The target is a bacterial GNAT family N-acetyltransferase.

Target sequence: MAAIEIHPATPERWSDLERLFGPNGANSGCWCMWWRLTRSEWSAARGAGARAMLKRLVKRGAPPPGLLAYVAGDCVGWCALAPRVDYPVLDRSRNLAPVDDAPVWSLTCFFVKRGWRRKGVTAALIAGAIAAAREAGAPMLEAYPWDPHGAKSSGTVFTGLASTFERLGFREVARRAPQRPILRLRL

Starting minibinder sequence: MSYEIEKEGFWVIFQPFDFEGTMWEAFVLWKDDDGDEESMTVHFPAKIDEDNVEDFLDEAIEKAKNY

Predicted structure:
């Protein structure tokens, strides 16, 4: 497989991100904004509003709201990366509420283009996020992957995104819901 | 409290996300046309209970079909 290149989501790359997310806005018109919005804001903005909000974040920069993965010039993946304070939804979650007062940057949302899933794109995005967070001086990364532990799906040994983070050095620091561990990496 | 329902080849777990249960998330698992396992998360800014969960199940399945 060709090398996976990771780039920040800069204004010049907005059209690539827009094309990646497509008419569905990644997942149900979310444009990865649900993590950043209150319940009422999300209900009102889903779709075109969320797209406009994400576009504004990309245009403003400092920092870019996430990273893009490319293979042979094609944009095939995205991850959201920002200081945890940019994701107020996390503080309202019974399962993802703060573990402690440590300042962290959060990895909250991944999207991989159909046809490119299970081909290392997520792992490359996480590695790129580690590098970007270190360069930005972040002291620690935090992530909230699905772990289908206890899931009833027959024949599924889907270790999920949690095992990918663990192979890249993240360690579990809390598990308030069986499928939603909180993982951290000191930088 | 959570709900676990299988319909049309989709396996879906609903659980509350926030402290007051006014935001719910659904973990959706299915096999795609090639037989590979797929999953996604859908978020619902609504209270879900046994009286309305089937409506949200249908919505989650429709979203998964377009994923």
């Amino acid at each position: 497989m060709a090398a996976i290149e990771i780039h920040p989501a800069t204004p010049e790359r907005w059209s690539d991100l827009e094309r990646l997310f497509g008419p569905n806005g990644a997942n149900s018109g979310c444009w990865c904004m649900w993590w950043r919005l209150t319940r009422s804001e999300w209900s009102a903005a889903r779709g075109a509003g969320a797209r406009a909000m994400l576009k504004r974040l990309v245009k403003r920069g400092a920092p870019p709201p996430g990273l893009l993965a490319y293979v042979a010039g094609d944009c095939v993946g995205w991850c959201a990366l920002a200081p945890r304070v940019d994701y107020p939804v996390l503080d309202r979650s019974r399962n993802l509420a703060p573990v402690d007062d440590a300042p962290v940057w959060s990895l909250t949302c991944f999207f991989v283009k159909r046809g490119w899933r299970r081909k290392g794109v997520t792992a490359a995005l996480i590695a790129g996020a580690i590098a970007a967070a270190r360069e930005a001086g972040a002291p620690m990364l935090e992530a909230y992957p699905w772990d289908p532990h206890g899931a009833k799906s027959s024949g599924t040994v889907f270790t999920g995104l949690a095992s990918t983070f663990e192979r890249l050095g993240f360690r579990e620091v809390a598990r308030r819901a069986p499928q939603r561990p909180i993982l951290r990496l000191r930088l | 409290m959570s709900y676990e329902i299988e319909k049309e080849g989709f396996w879906v777990i609903f659980q509350p996300f926030d402290f007051e249960g006014t935001m719910w998330e659904a973990f959706v698992l299915w096999k795609d046309d090639d037989g590979d396992e797929e999953s996604m998360t859908v978020h619902f800014p609504a209270k879900i209970d046994e009286d309305n969960v089937e409506d949200f199940l249908d919505e989650a399945i429709e979203k998964a079909k377009n994923y």

All structures and changes in binding described here are predictions, not measurements.

The first design carries D18->R in a binder loop and underperforms the starting design in silico. The substitution reverses a charge, but neither sequence is placed on the target with confidence, so no contact can account for the difference. D18 stays.

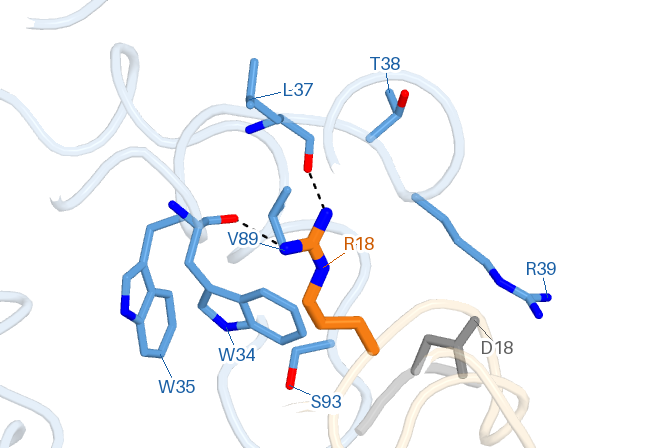
D18->R is shown near target W34, W35, V89 and S93, with the old side chain in gray, the new one in orange and target residues in blue. The close-ups each come from a single predicted structure, whose polar contacts are dashed; some don't hold up in repeat predictions, and the text doesn't count them.

E20->R/E25->P, in a loop and the third strand, also scores below the start. Again there is no reliable binding mode to examine. Proline lacks a backbone NH and generally disrupts strands, which may contribute, but its effect cannot be separated from the charge reversal.

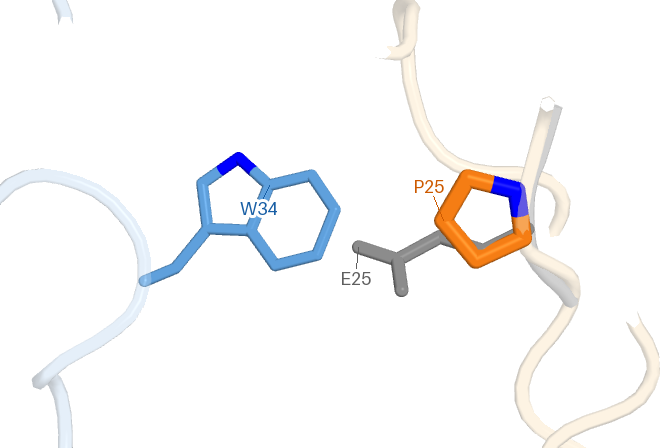
E25->P is shown near target W34, with the old binder laid onto the new pose.

Q15->L, in the second strand, produces a large predicted gain. The glutamine version has no dependable placement, whereas L15 settles against target W146 and R180. A nonpolar side chain probably suits the tryptophan ring and the aliphatic stretch of the arginine better than an amide, which is costly to bury. This becomes the best design so far.

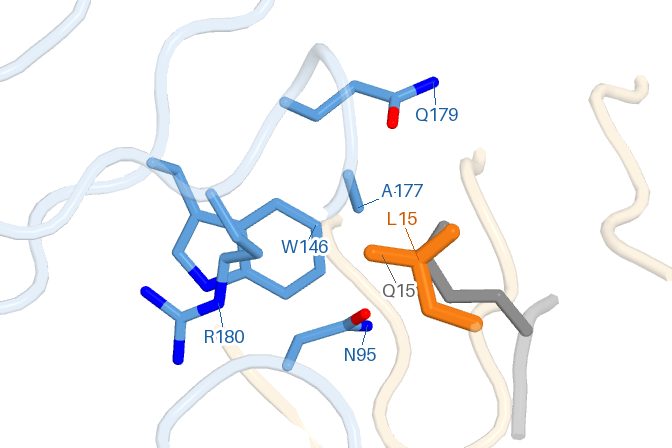
Q15->L is shown with target W146, A177, Q179 and R180.

With A26->G/K63->R added, the design is expected to be a stronger binder. Position 26, in the third strand, only grazes target W146 in either form. In the helix, R63 lies against target S28 as the lysine did, still near the like charge of target R46. The changes appear elsewhere: binder F19 gains packing with target R92 and S93, and binder Y67 with target N27, while binder H43 loses its hydrogen bond to target W34. A small repositioning may be responsible, though neither substitution can be credited alone. Both are carried forward.

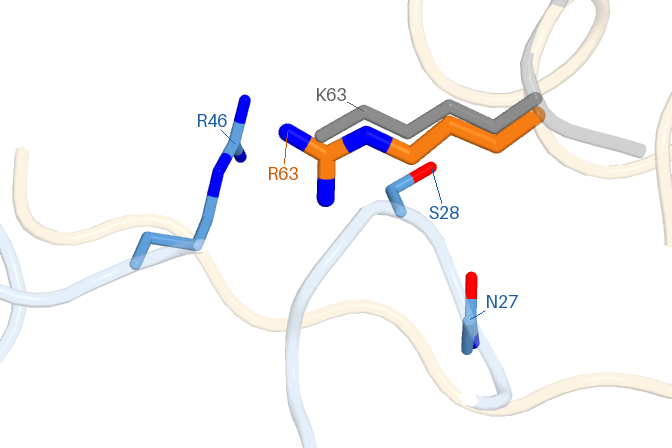
K63->R is shown with target N27, S28 and R46.

F44->W/Y67->F scores level with the best design so far. Position 44, in the fourth strand, remains marginal to target W34 despite the larger ring. At the C-terminus, F67 keeps the tyrosine's packing with target F111 and R117 and its backbone hydrogen bond to R114, but loses the N27 contact and the bond to R117. The ring thus seems to matter more than the hydroxyl. Neither substitution is kept.

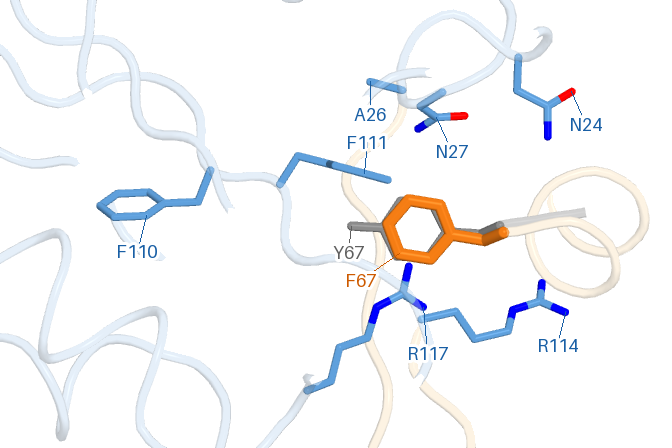
Y67->F is shown with target N27, F111, R114 and R117.

I13->M/F27->Y leaves predicted binding essentially unchanged. In the second strand, M13 retains the isoleucine's contacts with target P148 and Q179 and also reaches W146. On the neighboring strand, Y27 stays on target W146 but gives up the phenylalanine's contact with P148. Both target rings remain covered, which may explain the tolerance. The pair is not adopted.

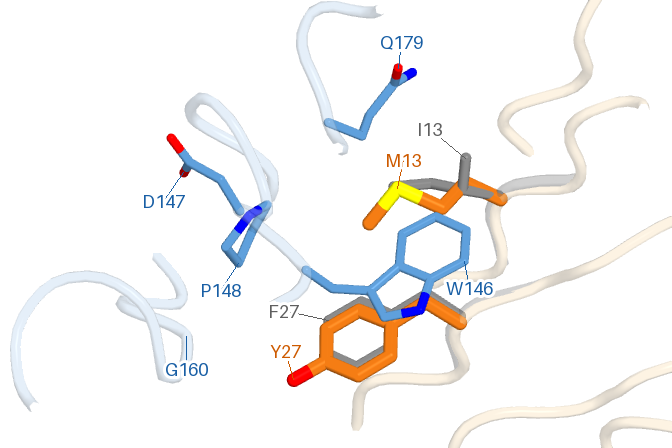
I13->M/F27->Y is shown with target W146, P148 and Q179.

The loop substitution F19->K is neutral in silico. F19 rests against target R92, S93 and R94. The lysine keeps only the R94 packing, but preserves the main-chain hydrogen bond with R92 and adds a backbone bond to R94. An aromatic ring appears dispensable here, perhaps because backbone bonding does much of the work. The best design so far retains F19.

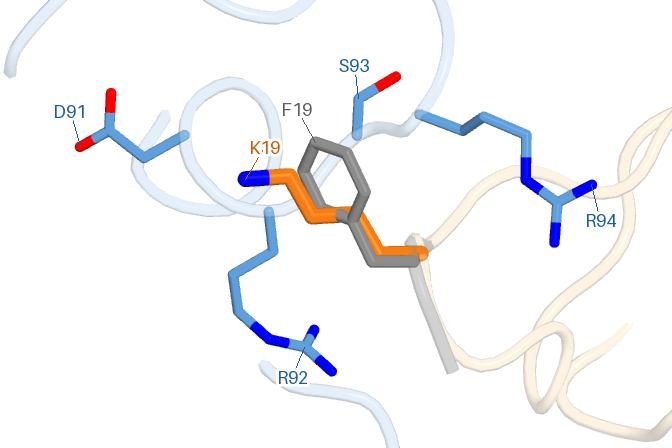
F19->K is shown with target R92, S93 and R94.

G26->Y is expected to hurt binding severely. Tyrosine, like glycine, makes only glancing contact with target W146. Elsewhere, binder P45 loses its packing with target W42, while binder L15 and T41 gain contacts with target A177 and W146, respectively. These shifts do not explain so large a loss. Since alanine and glycine are both accommodated, one inference is that a bulky ring at this position distorts the binder's own sheet.

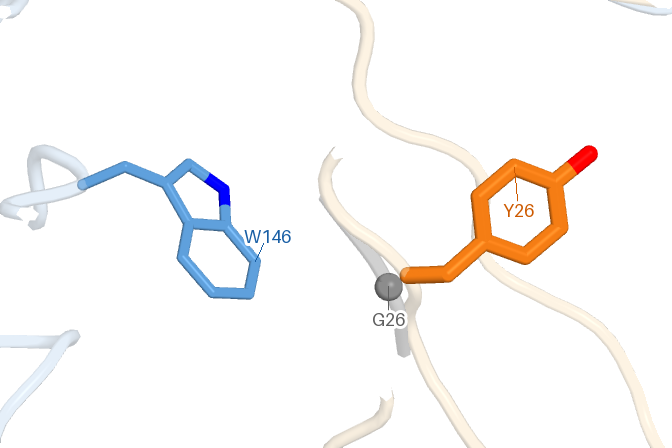
G26->Y is shown with target W146.

F17->Y/F44->T gives a predicted loss. In its loop, F17 packs among target W34, W35, V89 and S93. The tyrosine gains a hydrogen bond to the backbone of target V89 but loses the W34 contact and a backbone bond to S93, and nearby binder F19 comes away from target R92 and S93. T44 loses the phenylalanine's faint contact with target W34. The hydroxyl may displace the loop, or threonine may support the binder's fold less well; the pair does not distinguish these.

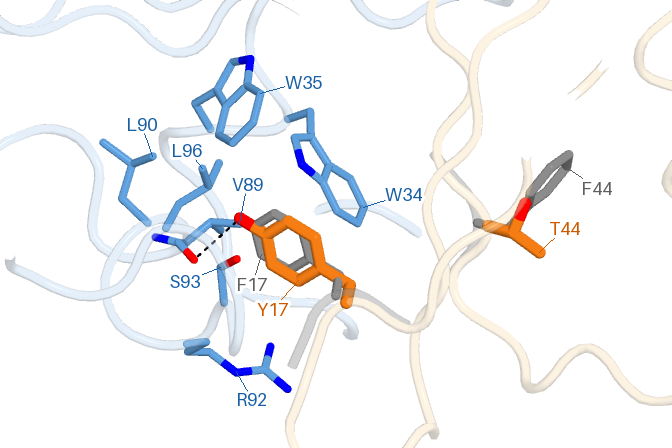
F17->Y/F44->T is shown with target W34, W35, V89 and S93.

For F17->Q/R63->D, no clear change in binding is predicted. Q17 loses the contacts with target V89 and S93, but still lies against W34 and W35, hydrogen-bonds to W34 and keeps the main-chain bond with R94. D63 replaces packing on target S28 with a hydrogen bond and removes the like-charge pairing with target R46. The polar gains may offset the lost packing. Neither substitution is retained.

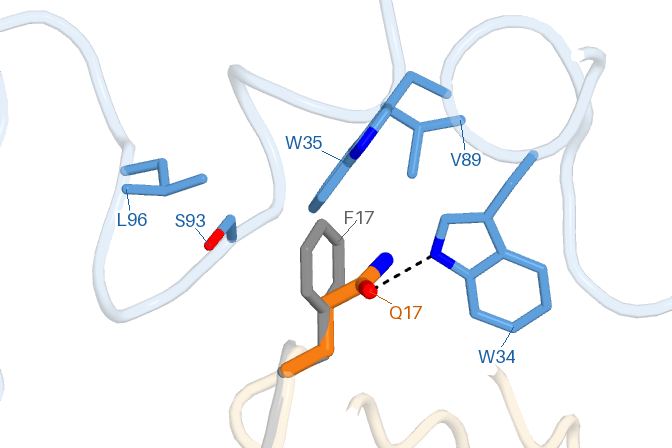
F17->Q is shown with target W34, W35, V89 and S93.

The design with L15->R/E20->K is expected to be a much weaker binder, and it can no longer be docked with confidence. Beforehand, L15 packs against target W146 and E20 forms a salt bridge with target R92. Both new side chains would bring positive charge toward target arginines, R180 in the first case and R92 in the second. Repulsion and the loss of a nonpolar contact are plausible causes, though their shares are unknown.

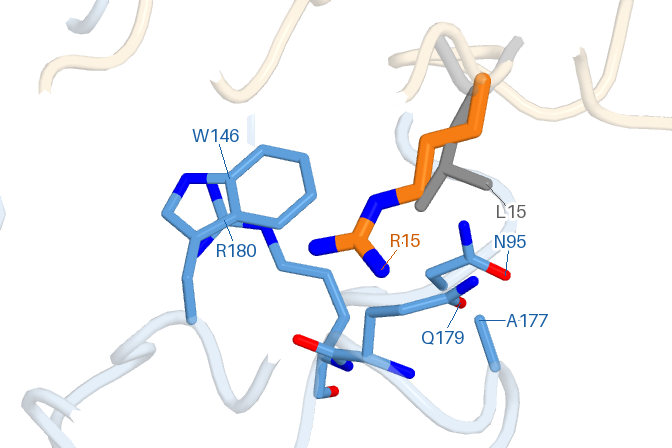
L15->R is shown with target W146, Q179 and R180, with the variant laid onto the earlier design's pose.

F19->H/F44->I performs about as well in silico as the best design so far. H19 keeps only the packing with target R94, losing the other contacts and the main-chain bond to R92, and I44 has no persistent target contact. Binder E38 gains packing with target R117 and binder H43 regains its bond to target W34, possibly in compensation. Neither substituted position looks demanding, and the pair is set aside.

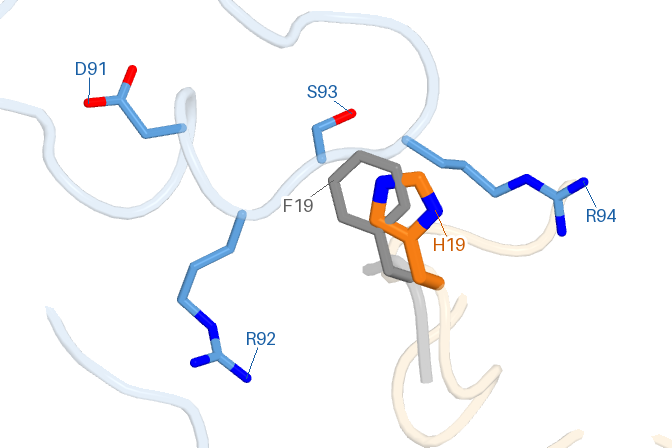
F19->H is shown with target R92, S93 and R94.

F27->L/P45->L outperforms the best design so far in silico. L27 stays on target W146 but lacks the phenylalanine's contact with P148. In the loop after the fourth strand, P45 packs only against target W42, whereas L45 reaches W34, R39, W42 and S43 and preserves the backbone hydrogen bond to R39. Fuller coverage of this tryptophan-rich helical surface is a likely source of the gain, although L45 is not tested alone. Both substitutions are carried forward.

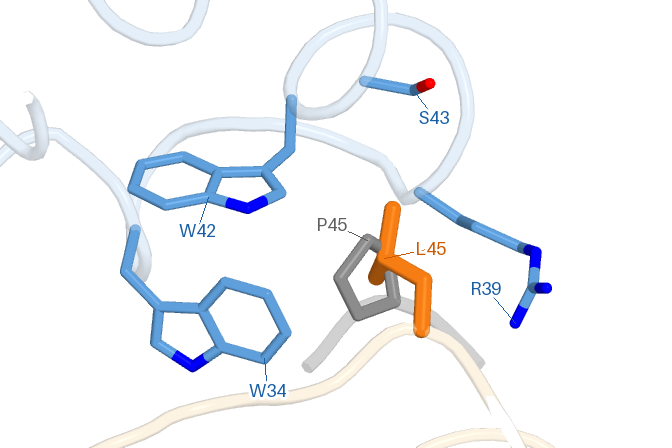
P45->L is shown with target W34, R39, W42 and S43.

I13->V/F19->L is expected to hurt binding. The shorter V13 still touches target Q179 but no longer reaches P148. L19 packs against target R94, which by now is also the phenylalanine's only contact. Binder W11 loses its packing with target S153, and binder T22 and L45 lose backbone bonds to target R39. Given the earlier tolerance at position 19, lost reach at position 13 is the more likely cause, but it is not isolated.

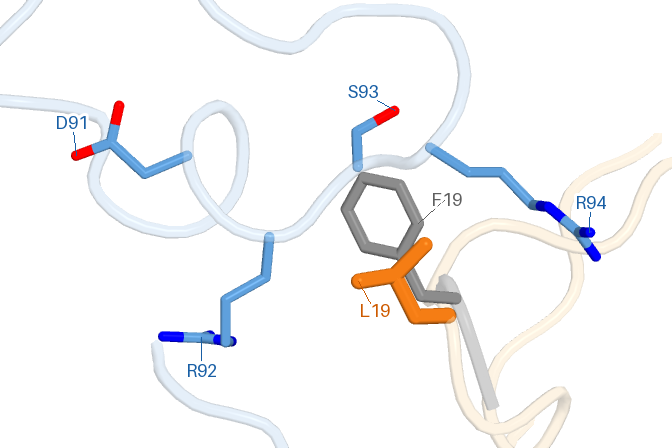
F19->L is shown with target R92, S93 and R94.

L27->A makes no appreciable difference to predicted binding. Alanine still contacts target W146, as leucine does, suggesting that the strand runs close enough to the ring for a methyl group to suffice. Position 27 therefore seems not to need bulk. L27 stays in the best design so far.

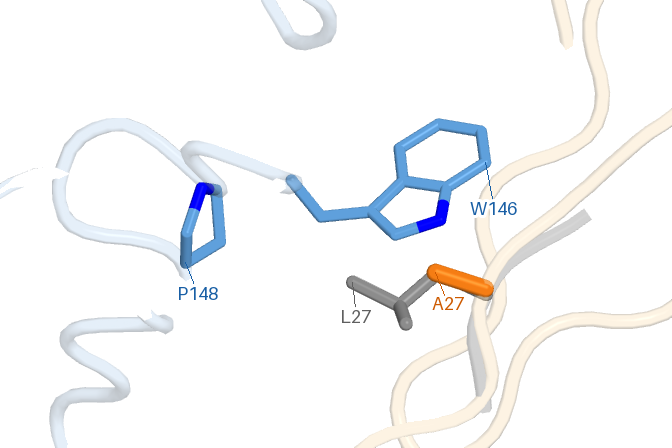
L27->A is shown with target W146 and P148.

A large predicted loss follows E25->K/Y67->H, and the binding mode becomes uncertain. E25 had packed against target W146 and formed a salt bridge with R180, which a lysine would be expected to repel. Y67 had packed against target N27, F111 and R117, with backbone bonds to R114 and R117. Histidine is smaller and more polar than either ring accommodated there so far. Either substitution, or both, could be responsible.

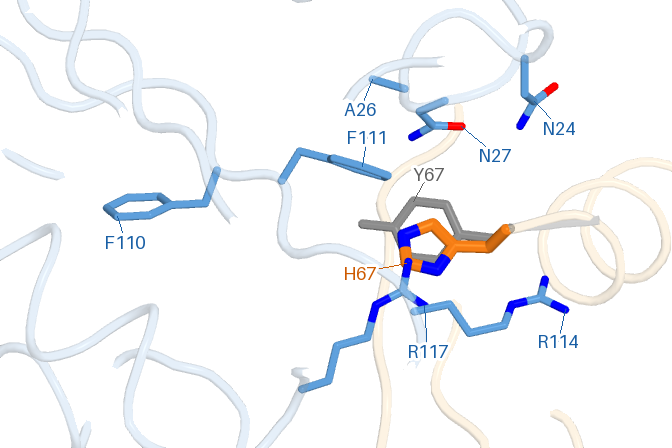
Y67->H is shown with target N27, F111, R114 and R117, with the variant laid onto the earlier design's pose.

L29->W/M40->Q scores far below the best design so far. In the third strand, L29 lies between target P148 and F158; the tryptophan contacts T156 and F158 instead. In the fourth, Q40 trades the methionine's packing with target N27 for a hydrogen bond. Binder K31 and E37 both lose contact with target F158, and E37 also loses its bond to the backbone of target T159. The large indole may disturb the fit against this target loop, although the loss of nonpolar packing at position 40 could contribute too.

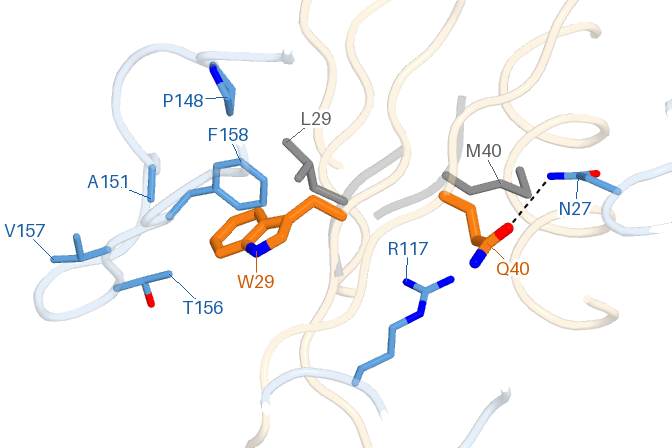
L29->W/M40->Q is shown with target N27, P148, T156 and F158.

E6->T/E38->Q is predicted to bind about as well as the best design so far. In the first strand, E6 only brushes target S154, and T6 makes no lasting contact. In the fourth, Q38 replaces the glutamate's salt bridge and packing with target R117 by a hydrogen bond. A neutral polar partner appears adequate for this arginine. The pair is not kept.

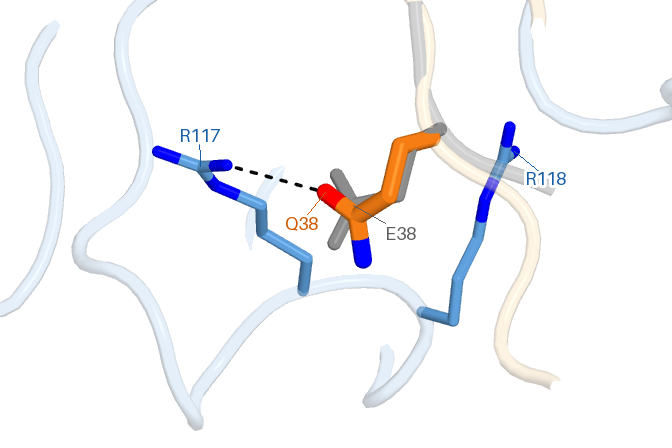
E38->Q is shown with target R117 and R118.

The best design overall carries Q15->L/A26->G/F27->L/P45->L/K63->R. It has a confidently modelled interface and is expected to be a much stronger binder than the start.

Final sequence: MSYEIEKEGFWVIFLPFDFEGTMWEGLVLWKDDDGDEESMTVHFLAKIDEDNVEDFLDEAIERAKNY

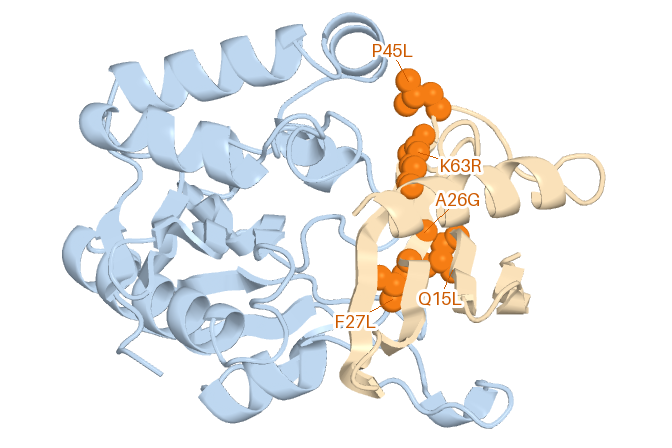
The whole final complex is shown with the target in pale blue, the binder in pale orange and side chains that differ from the start as orange spheres.

The predictions favor a binder that lays nonpolar strand residues across target W146, P148 and F158. Leucine at binder position 15 has the clearest support. Isoleucine or methionine at 13 and leucine at 29 complete this patch, while position 27 accepts even alanine. On the target's helical surface, the favored designs place leucine at binder position 45 against W34, R39 and W42, with phenylalanine at 17 against W34 and W35, though glutamine is tolerated there alongside D63. Tyrosine or phenylalanine at binder position 67 suits target F111 and R117.

Around these contacts, the predictions favor keeping binder E25 opposite target R180 and binder E20 on the loop that approaches target R92. Binder E37, which hydrogen-bonds to target T159 and G160, is part of the modelled interface but is never varied. Positions 19 and 38 are more permissive, and position 26 is best kept small, since tyrosine alone causes a large predicted loss. On the evidence of paired substitutions, the predictions also disfavor positive charge at binder positions 15, 20 and 25, valine at 13, tryptophan at 29 with glutamine at 40, and histidine at 67.